Mutating a minibinder against ribonuclease P protein component 4

The target is ribonuclease P protein component 4 from Methanomicrobiaceae.

Target sequence: MAKRNDRSKQRSLAEERINRLFELAREHSGEDGSFSATCIKHARVLAMKYRIRIKKPYSRYFCRNCNSYLIPGRNAKTRIYRNRVIVTCETCGAIRRYPLPERKNTTEIPKNNAGNVMPKSNAE

Starting binder: PERRELIDELFTKANELASKLKKSTKEAFKEKLKKVKKKVKENPDSDKLDEIYDIMLELAVAIRKAAR

Computed backbone of the complex, before any changes:
């Protein structure tokens, strides 16, 4: 059970580290997939340690089997089937299915007026 | 224990990449990698290991940049 201030502060630091790690994974995914995977592996360890849920958008941009940062059209195949987004990791073959983003997300801004910090892909 | 393994994995990848650099740059980065890894041995506390990981990560990023 977390102590009051120390645990809350540690969790906040872990969230910042997770965000940094996913930013690095995205930046280096086309150049060094192995480095990107190491970043994602560490982000997941931090998330488990501090019980942080990795939320959209990052939750959909890594392969949970091989930790590759997923770039549609490059190392990931994306298709829509029966109201779901289906993402296949071409590095290891793992498949994940996500609901379509039509639902209001608690963490994702609606597509129409979303900032561009980390859009839910540009769907193009 | 998992944190140490992640640091070791990152060290290994960064050290391999550093070996591809020119001699003078290679030696400087390898010495920095050694110092960070020594800090892992000196700091058994998992919270400090998170900080050490951040240092190793930024060093790995710098090595990747130098290797371009």
């Amino acid at each position: 059970m977390a102590k009051r201030n120390d645990r809350s502060k540690q969790r906040s630091l872990a969230e910042e580290r997770i965000n940094r790690l996913f930013e690095l994974a995205r930046e280096h995914s086309g150049e060094d997939g192995s480095f990107s995977a190491t970043c994602i592996k560490h982000a997941r360890v931090l998330a488990m340690k501090y019980r942080i849920r990795i939320k959209k958008p990052y939750s959909r941009y890594f392969c949970r089997n091989c930790n590759s940062y997923l770039i549609p059209g490059r190392n990931a195949k994306t298709r829509i089937y029966r109201n779901r987004v289906i993402v296949t990791c071409e590095t290891c073959g793992a498949i994940r299915r996500y609901p379509l983003p039509e639902r209001k997300n608690t963490t994702e801004i609606p597509k129409n007026n979303a900032g561009n910090v980390m859009p839910k892909s540009n769907a193009e | 224990p998992e944190r140490r393994e992640l640091i070791d994995e990152l060290f290994t990848k960064a050290n391999e990449l550093a070996s591809k650099l020119k001699k003078s740059t290679k030696e400087a980065f390898k010495e920095k990698l050694k110092k960070v890894k020594k800090k892992v041995k000196e700091n058994p506390d998992s919270d400090k290991l998170d900080e050490i990981y951040d240092i190793m990560l930024e060093l790995a990023v710098a090595i990747r940049k130098a290797a371009r």

Every structure and outcome here comes from computation, and none from a measurement of binding.

Problem: Does p.Lys13Gln/p.Tyr53Ser/p.Glu58Asp leave the binder's predicted binding intact?

Solution: No, it impairs it, and the starting design stays. The mutations remove a positive charge from the binder's first helix, and trim an aromatic ring and an acidic side chain from its third. Neither design can be placed reliably on the target, so contacts offer no explanation.

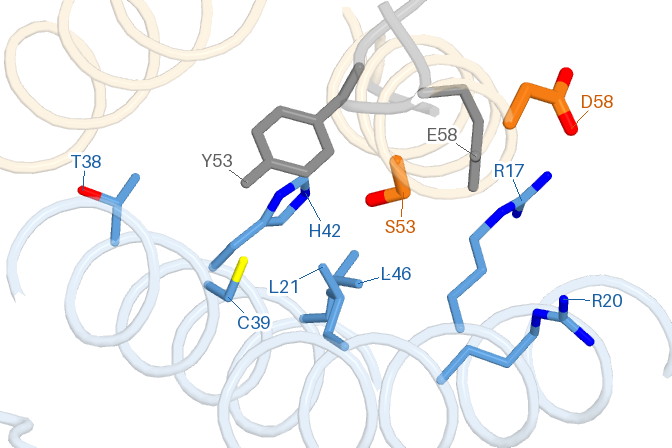
Binder mutations p.Tyr53Ser/p.Glu58Asp with target Arg17, Arg20 and His42, showing old side chains in gray, new ones in orange and target residues in blue. The close-ups each come from a single predicted structure, whose polar contacts are dashed; the text follows the consensus of the predictions, so the two can differ.

Problem: After p.Glu2Phe/p.Lys13Val/p.Tyr53Gln, how well is the binder expected to bind?

Solution: Probably less well than the starting design, which stays. Two charged residues, in the opening loop and first helix, turn hydrophobic, while the ring at 53 gives way to an amide. Again, there is no trustworthy arrangement to interpret.

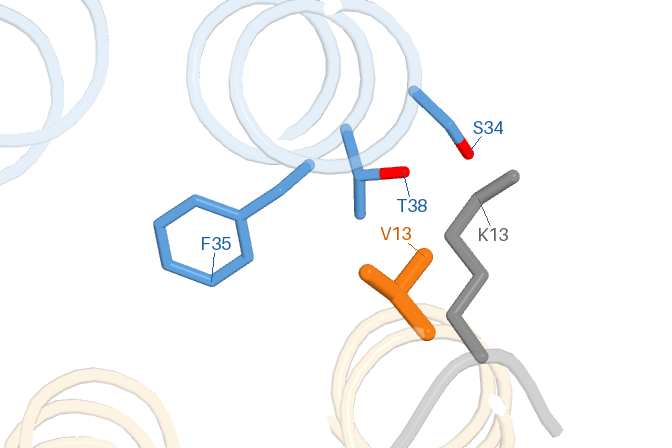
Binder p.Lys13Val with target Ser34, Phe35 and Thr38.

Problem: Would you say p.Glu2Ile/p.Glu9Tyr/p.Tyr53His pushes predicted affinity up or down?

Solution: Down, so it is dropped. The binder loses two acids and gets a smaller ring at 53, but its placement remains uncertain. Replacing Tyr53 is a common thread so far, though never tested alone in these variants.

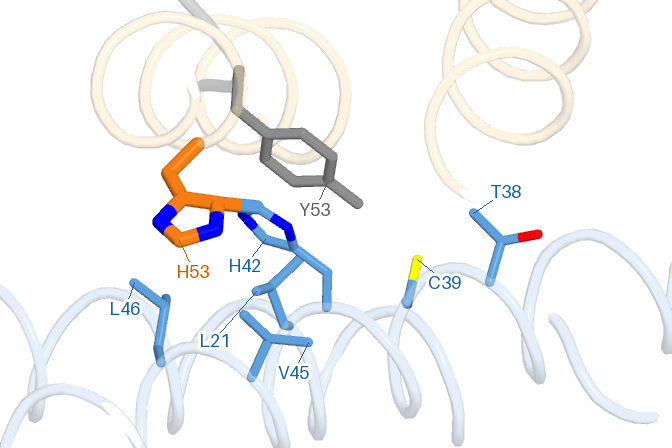
Binder p.Tyr53His with target Leu21, Thr38 and His42.

Problem: Does modelled binding survive p.Leu6Pro/p.Glu9Asn/p.Asp50Leu intact?

Solution: No, it weakens, and the starting design remains the best design so far. Proline cannot donate a backbone hydrogen bond and may disturb the binder's first helix. With two acids also removed and no dependable complex, that is only a guess.

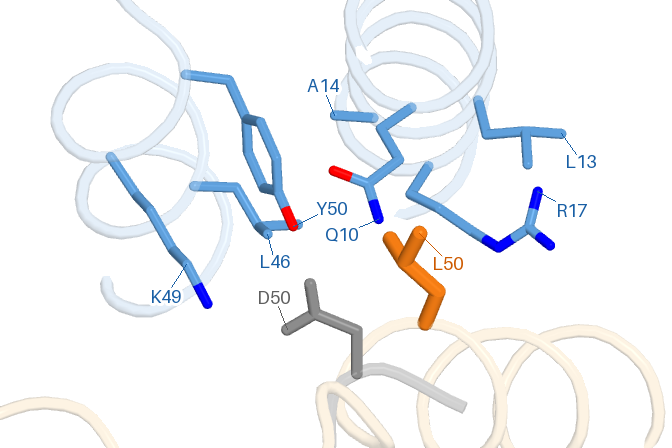
Binder p.Asp50Leu with target Arg17, Leu46 and Lys49.

Problem: With p.Glu2Tyr/p.Val61Ser/p.Arg64Leu, how well should the binder bind?

Solution: Probably far better, and all three mutations are carried forward. A well-defined complex now appears. In the binder's third helix, Ser61 hydrogen-bonds to target His28 and rests against both that residue and Phe35. Binder Leu64 lies against target His28, Asp32 and Phe35.

A small hydroxyl beside a hydrophobic side chain plausibly suits these target rings, one able to hydrogen-bond and the other nonpolar. Binder Tyr2 makes no lasting contact, although the separate contributions are unknown.

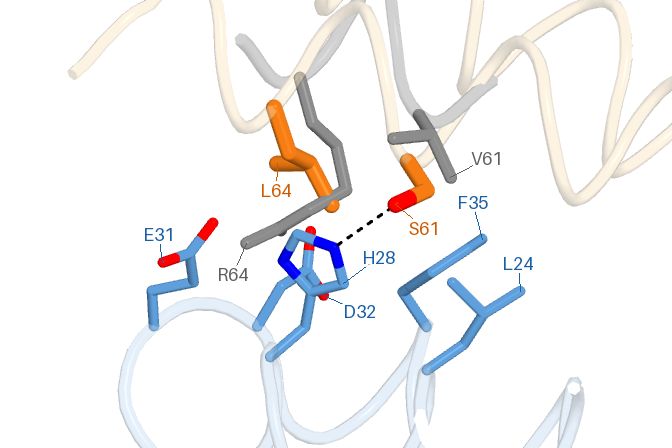
Binder p.Val61Ser/p.Arg64Leu with target His28, Asp32 and Phe35.

Problem: Which way does p.Leu10Tyr/p.Glu58Asp move predicted affinity?

Solution: Sharply down, so it is discarded. In the best design so far, binder Leu10 grazes target Phe35, and binder Glu58 forms a salt bridge with target Arg20. The variant has no reliable placement. Tyrosine may be too bulky, or aspartate, one carbon shorter than glutamate, may fall short of the arginine.

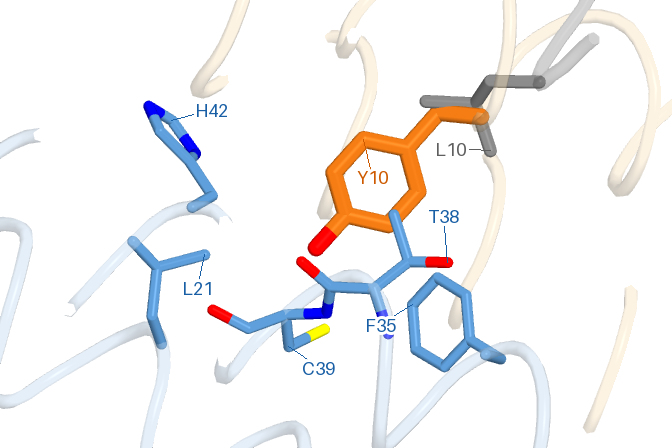
Binder p.Leu10Tyr with target Phe35, Thr38 and His42.

Problem: Is computed binding preserved by p.Asp47Met/p.Glu51Met/p.Leu57Tyr?

Solution: No, it suffers badly, and the variant is dropped. Beforehand, the binder's loop residue Asp47 pairs with target Lys49, its Glu51 brushes target Arg17, and its Leu57 sits against target Phe35 and His42. Afterwards the complex is uncertain. Losing acids near positive target residues could be responsible, as could crowding at 57.

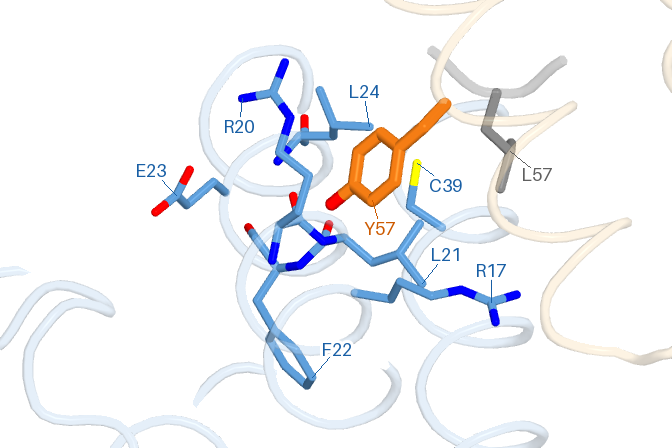
Binder p.Leu57Tyr, overlaid on the earlier design's pose, with target Arg20, Leu21 and Leu24.

Problem: After p.Leu10Phe/p.Glu51Leu, how good is predicted binding?

Solution: Probably much poorer, so neither mutation stays. Binder Leu10 and Glu51 make only glancing contact with target Phe35 and Arg17 respectively, yet replacing them leaves no dependable complex. A ring at 10 and a lost acid at 51 are both suspects, but such light contacts explain little.

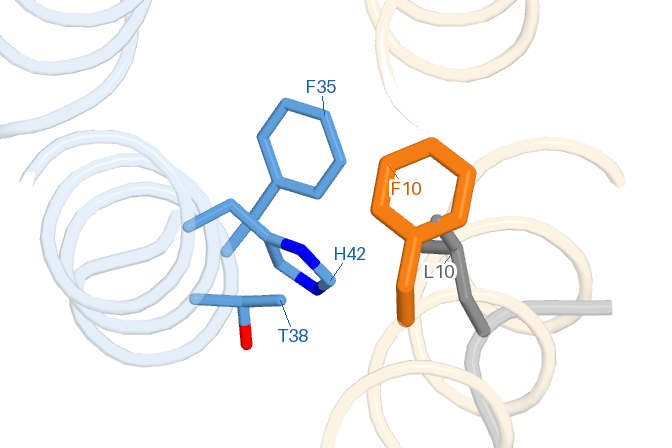
Binder p.Leu10Phe with target Phe35, Thr38 and His42.

Problem: What is your view: does p.Glu51Asp/p.Asp54Met/p.Glu58His raise or lower predicted affinity?

Solution: It lowers it greatly and is set aside, despite some new contacts. Binder Asp51 gains a salt bridge to target Arg17, and binder Met54 settles against target Arg17 and Leu21, which the aspartate only skimmed.

However, binder His58 merely brushes target Arg20 and Leu24, giving up the glutamate's salt bridge to Arg20. Binder Ser61 also loses touch with target Phe35. Removing two acids opposite the target's arginines may cost more than the added contacts return.

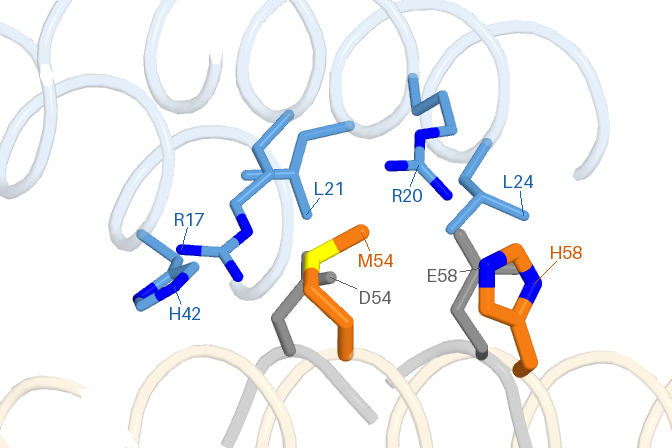
Binder p.Asp54Met/p.Glu58His with target Arg17, Arg20 and Leu21.

Problem: Does p.Leu10Asn/p.Leu17Phe/p.Ser61Thr leave modelled binding intact?

Solution: No, it impairs it severely and is not kept. Binder Leu10 and Leu17 lightly touch target Phe35 and Asp32 respectively, while binder Ser61 hydrogen-bonds to target His28. The variant cannot be positioned with confidence. Threonine keeps the hydroxyl, but its extra methyl may fit poorly, and either leucine replacement could also be the cause.

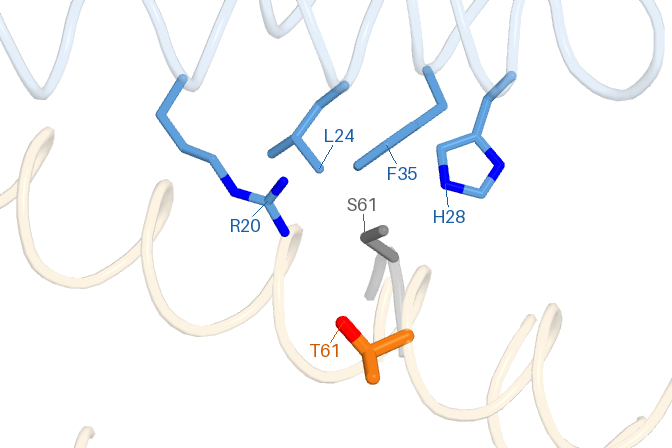
Binder p.Ser61Thr, overlaid on the earlier design's pose, with target His28 and Phe35.

Problem: After p.Asp47Leu alone, how well is the binder expected to bind?

Solution: Probably far less well, so Asp47 stays. Leucine cannot reproduce this loop residue's salt bridge to target Lys49, and the complex becomes uncertain. The mutation is clearly responsible, but the reason is less clear: aspartate may also help shape the binder's loop or suit its exposure to water.

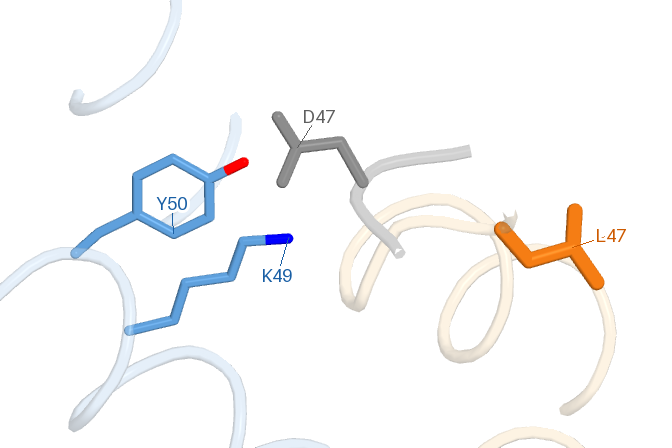
Binder p.Asp47Leu, overlaid on the earlier design's pose, with target Lys49 and Tyr50.

Problem: Do you think p.Arg3Tyr pushes predicted affinity up or down?

Solution: Strongly up, giving a new best design so far. Arg3, early in the binder's first helix, has no stable partner. Tyrosine hydrogen-bonds to target Arg17 and lies against both it and Leu46. Binder Leu6 also gains contact with target His42, Val45 and Leu46.

A neutral ring with a hydroxyl probably suits this partly positive, partly hydrophobic patch better than another positive charge. Meanwhile, binder Leu57 leaves target Phe35 and His42, and binder Asp47 loses its bridge to target Lys49, so that bridge is not indispensable.

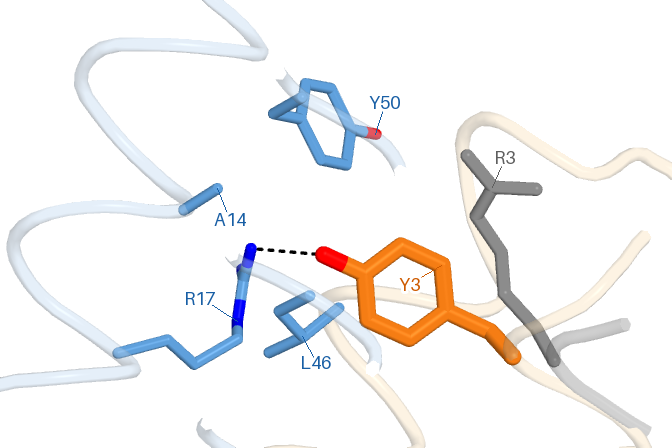
Binder p.Arg3Tyr with target Arg17 and Leu46, the old binder overlaid on the new pose.

Problem: Does predicted binding hold up under p.Glu9Arg/p.Glu51Leu/p.Leu64Phe?

Solution: No, it falls steeply, and the variant is dropped. Binder Glu9 forms a salt bridge with target Lys41 and a hydrogen bond with target His42. With arginine there, the binder sits differently, and the new side chain meets target Ser34, Phe35 and Thr38.

Binder Leu51 loses the slight contact with target Arg17. Binder Phe64 keeps target His28 but trades Asp32 and Phe35 for Leu24. The larger ring may fit less well than leucine, though no one mutation can be blamed.

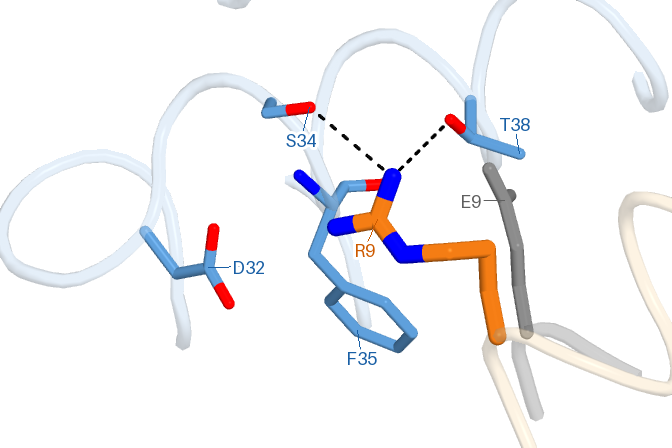
Binder p.Glu9Arg with target Ser34, Phe35 and Thr38, the old binder overlaid on the new pose.

Problem: With p.Tyr53Gln, how well should the binder bind?

Solution: Probably much less well, so Tyr53 stays. From the binder's third helix, this tyrosine lies against target Arg17 and His42 and hydrogen-bonds to the histidine. Glutamine still touches His42 but loses the rest, and binder Tyr3 also leaves target Arg17 and Leu46. This single change suggests that the position needs tyrosine's broad ring and reach, which a flexible amide cannot supply.

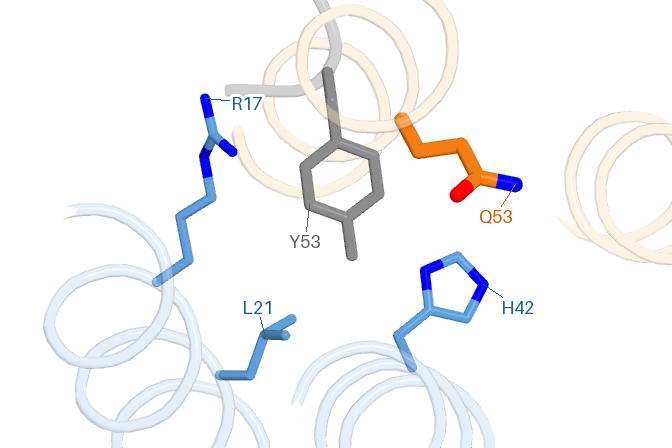
Binder p.Tyr53Gln with target Arg17, Leu21 and His42.

Problem: In your opinion, does p.Glu9Asp raise or lower computed affinity?

Solution: Neither, it seems, and Glu9 is retained. The binder's shorter aspartate preserves the salt bridge to target Lys41 and the hydrogen bond to target His42, and also rests against that histidine. Either acid apparently reaches these partners.

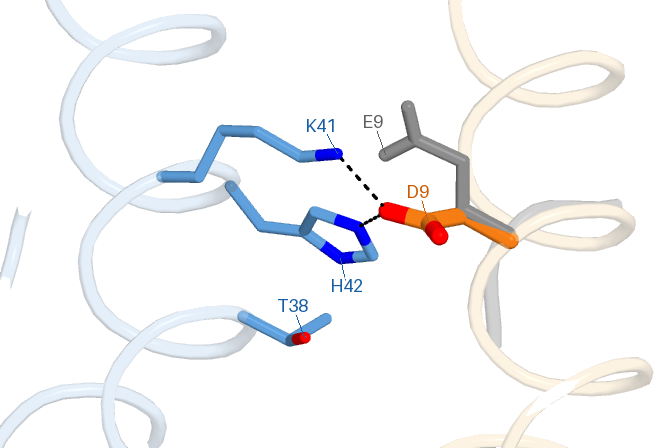
Binder p.Glu9Asp with target Thr38, Lys41 and His42.

Problem: Does p.Glu9Lys/p.Lys13Ala/p.Leu17Val leave predicted binding intact?

Solution: Yes, essentially untouched, so the best design so far stands. All three first-helix positions lose their target contacts: position 9 with Lys41 and His42, position 13 with Ser34, and position 17 with Asp32.

The binder shifts, its Tyr3 moving from target Arg17 and Leu46 to His42. Binder Leu10 meets target Phe35, and binder Asp50 pairs with target Lys49. These gains may offset the losses, and they suggest that an acid at 9 is optional.

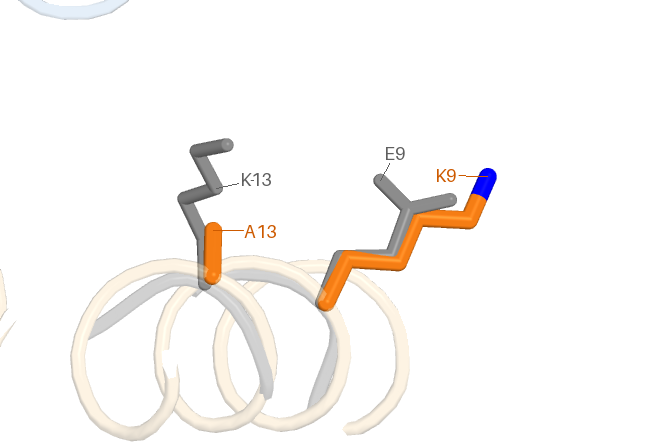
Binder p.Glu9Lys/p.Lys13Ala, the old binder overlaid on the new pose, with no target residue near enough to draw.

Problem: After p.Asp54Glu/p.Leu57Ile, how well is the binder expected to bind?

Solution: Probably better, and both third-helix mutations are carried forward. Binder Glu54 keeps aspartate's salt bridge to target Arg17 and now also touches and hydrogen-bonds to target His42, plausibly thanks to its extra length. Binder Ile57 keeps target Leu21 and exchanges Leu24 for Phe35, staying among hydrophobic partners.

The same new contacts appear at binder Tyr3, Leu10 and Asp50 as in the previous variant, so Tyr3's hydrogen bond to target Arg17 seems dispensable. The credit belongs to the two mutations jointly.

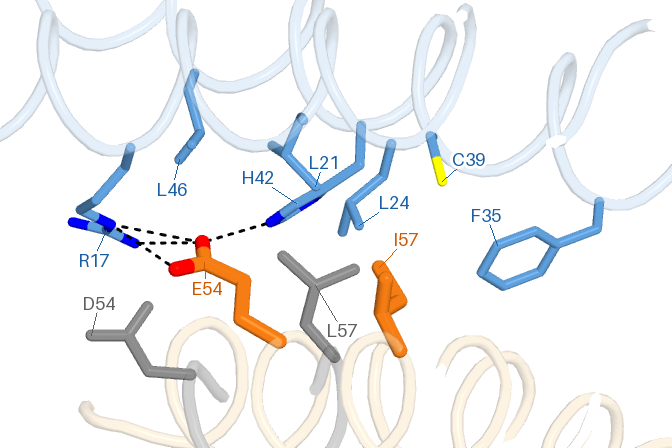
Binder p.Asp54Glu/p.Leu57Ile with target Arg17, Leu21, Phe35 and His42.

Problem: Would you expect p.Ser61Met/p.Leu64Thr to push predicted affinity up or down?

Solution: Far down, so it is discarded. The binder adopts a different placement, with its Met61 making no persistent contact and its Thr64 only grazing target His28. Serine's hydrogen bond to that histidine is gone, as are both positions' contacts with target Phe35. The target's rings seem to prefer a small polar residue at 61 together with a larger hydrophobic one at 64.

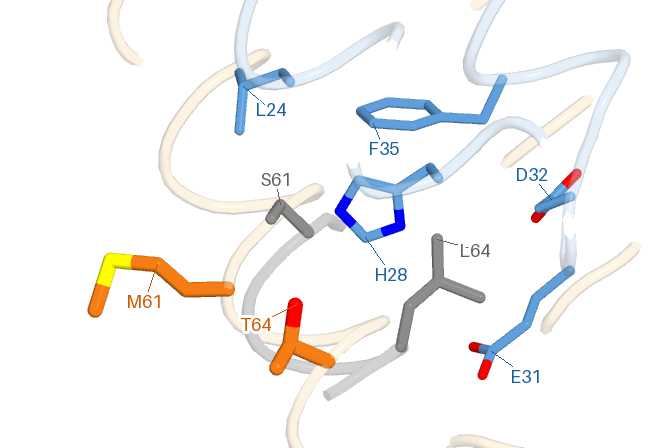
Binder p.Ser61Met/p.Leu64Thr with target His28, Asp32 and Phe35.

Problem: Is modelled binding left intact by p.Pro1Glu/p.Arg68Glu?

Solution: No, it is greatly impaired, and neither mutation is kept. Binder position 1 has no regular target contact before or after. At the other end, binder Arg68 forms salt bridges with target Glu27 and Glu31, whereas glutamate brings a negative charge up against Glu31. Binder Lys13 also loses its bridge to target Asp32. Turning attraction into repulsion at 68 is the likelier cause, though it is not tested alone.

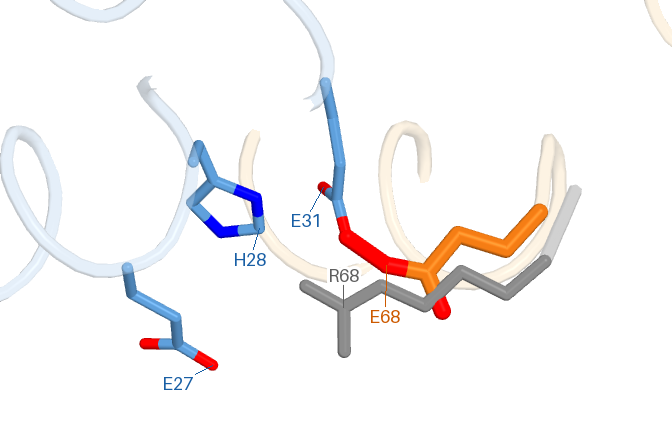
Binder p.Arg68Glu with target Glu27, His28 and Glu31.

The best design overall carries p.Glu2Tyr/p.Arg3Tyr/p.Asp54Glu/p.Leu57Ile/p.Val61Ser/p.Arg64Leu. It is predicted to bind far better than the starting design, with a confidently modelled interface.

Final binder: PYYRELIDELFTKANELASKLKKSTKEAFKEKLKKVKKKVKENPDSDKLDEIYEIMIELASAILKAAR

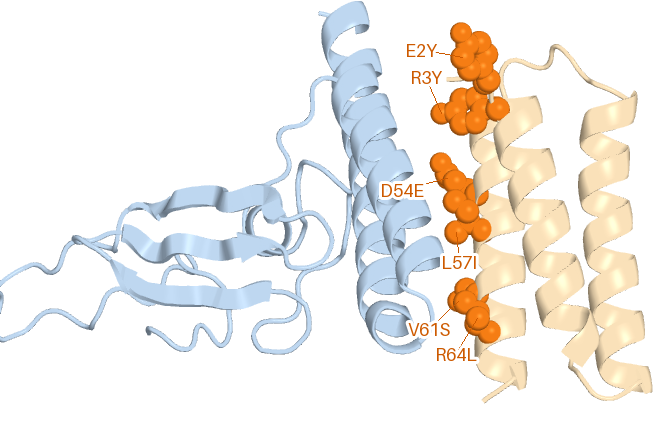
The whole final complex, with the target pale blue, the binder pale orange and side chains that differ from the start as orange spheres.

The predictions favor an interface carried mainly by the binder's third helix. Around target Leu21, His28 and Phe35, they favor a branched hydrophobic residue at binder position 57, a small hydrogen-bonding serine at 61 and leucine at 64, with binder Leu10 and Ala60 also against Phe35. Tyrosines at binder positions 3 and 53 both finish against target His42, and each is supported by a single-mutation comparison.

They also favor matching the target's charges. Binder Asp50, Glu54 and Glu58 face the positive patch of target Arg17, Arg20 and Lys49. Binder Lys65 and Arg68 meet the acidic patch of target Glu27 and Glu31, although Lys65 also lies near the like charge of target Arg20. Binder positions 9, 13 and 17 appear more forgiving.

The clearest changes to avoid in the binder are glutamine at 53 and leucine at 47. On evidence from combined mutations only, the predictions also disfavor a ring at 10, bulkier residues at 61, replacing Leu64 with phenylalanine or threonine, stripping acids from the third helix, and a negative charge at 68.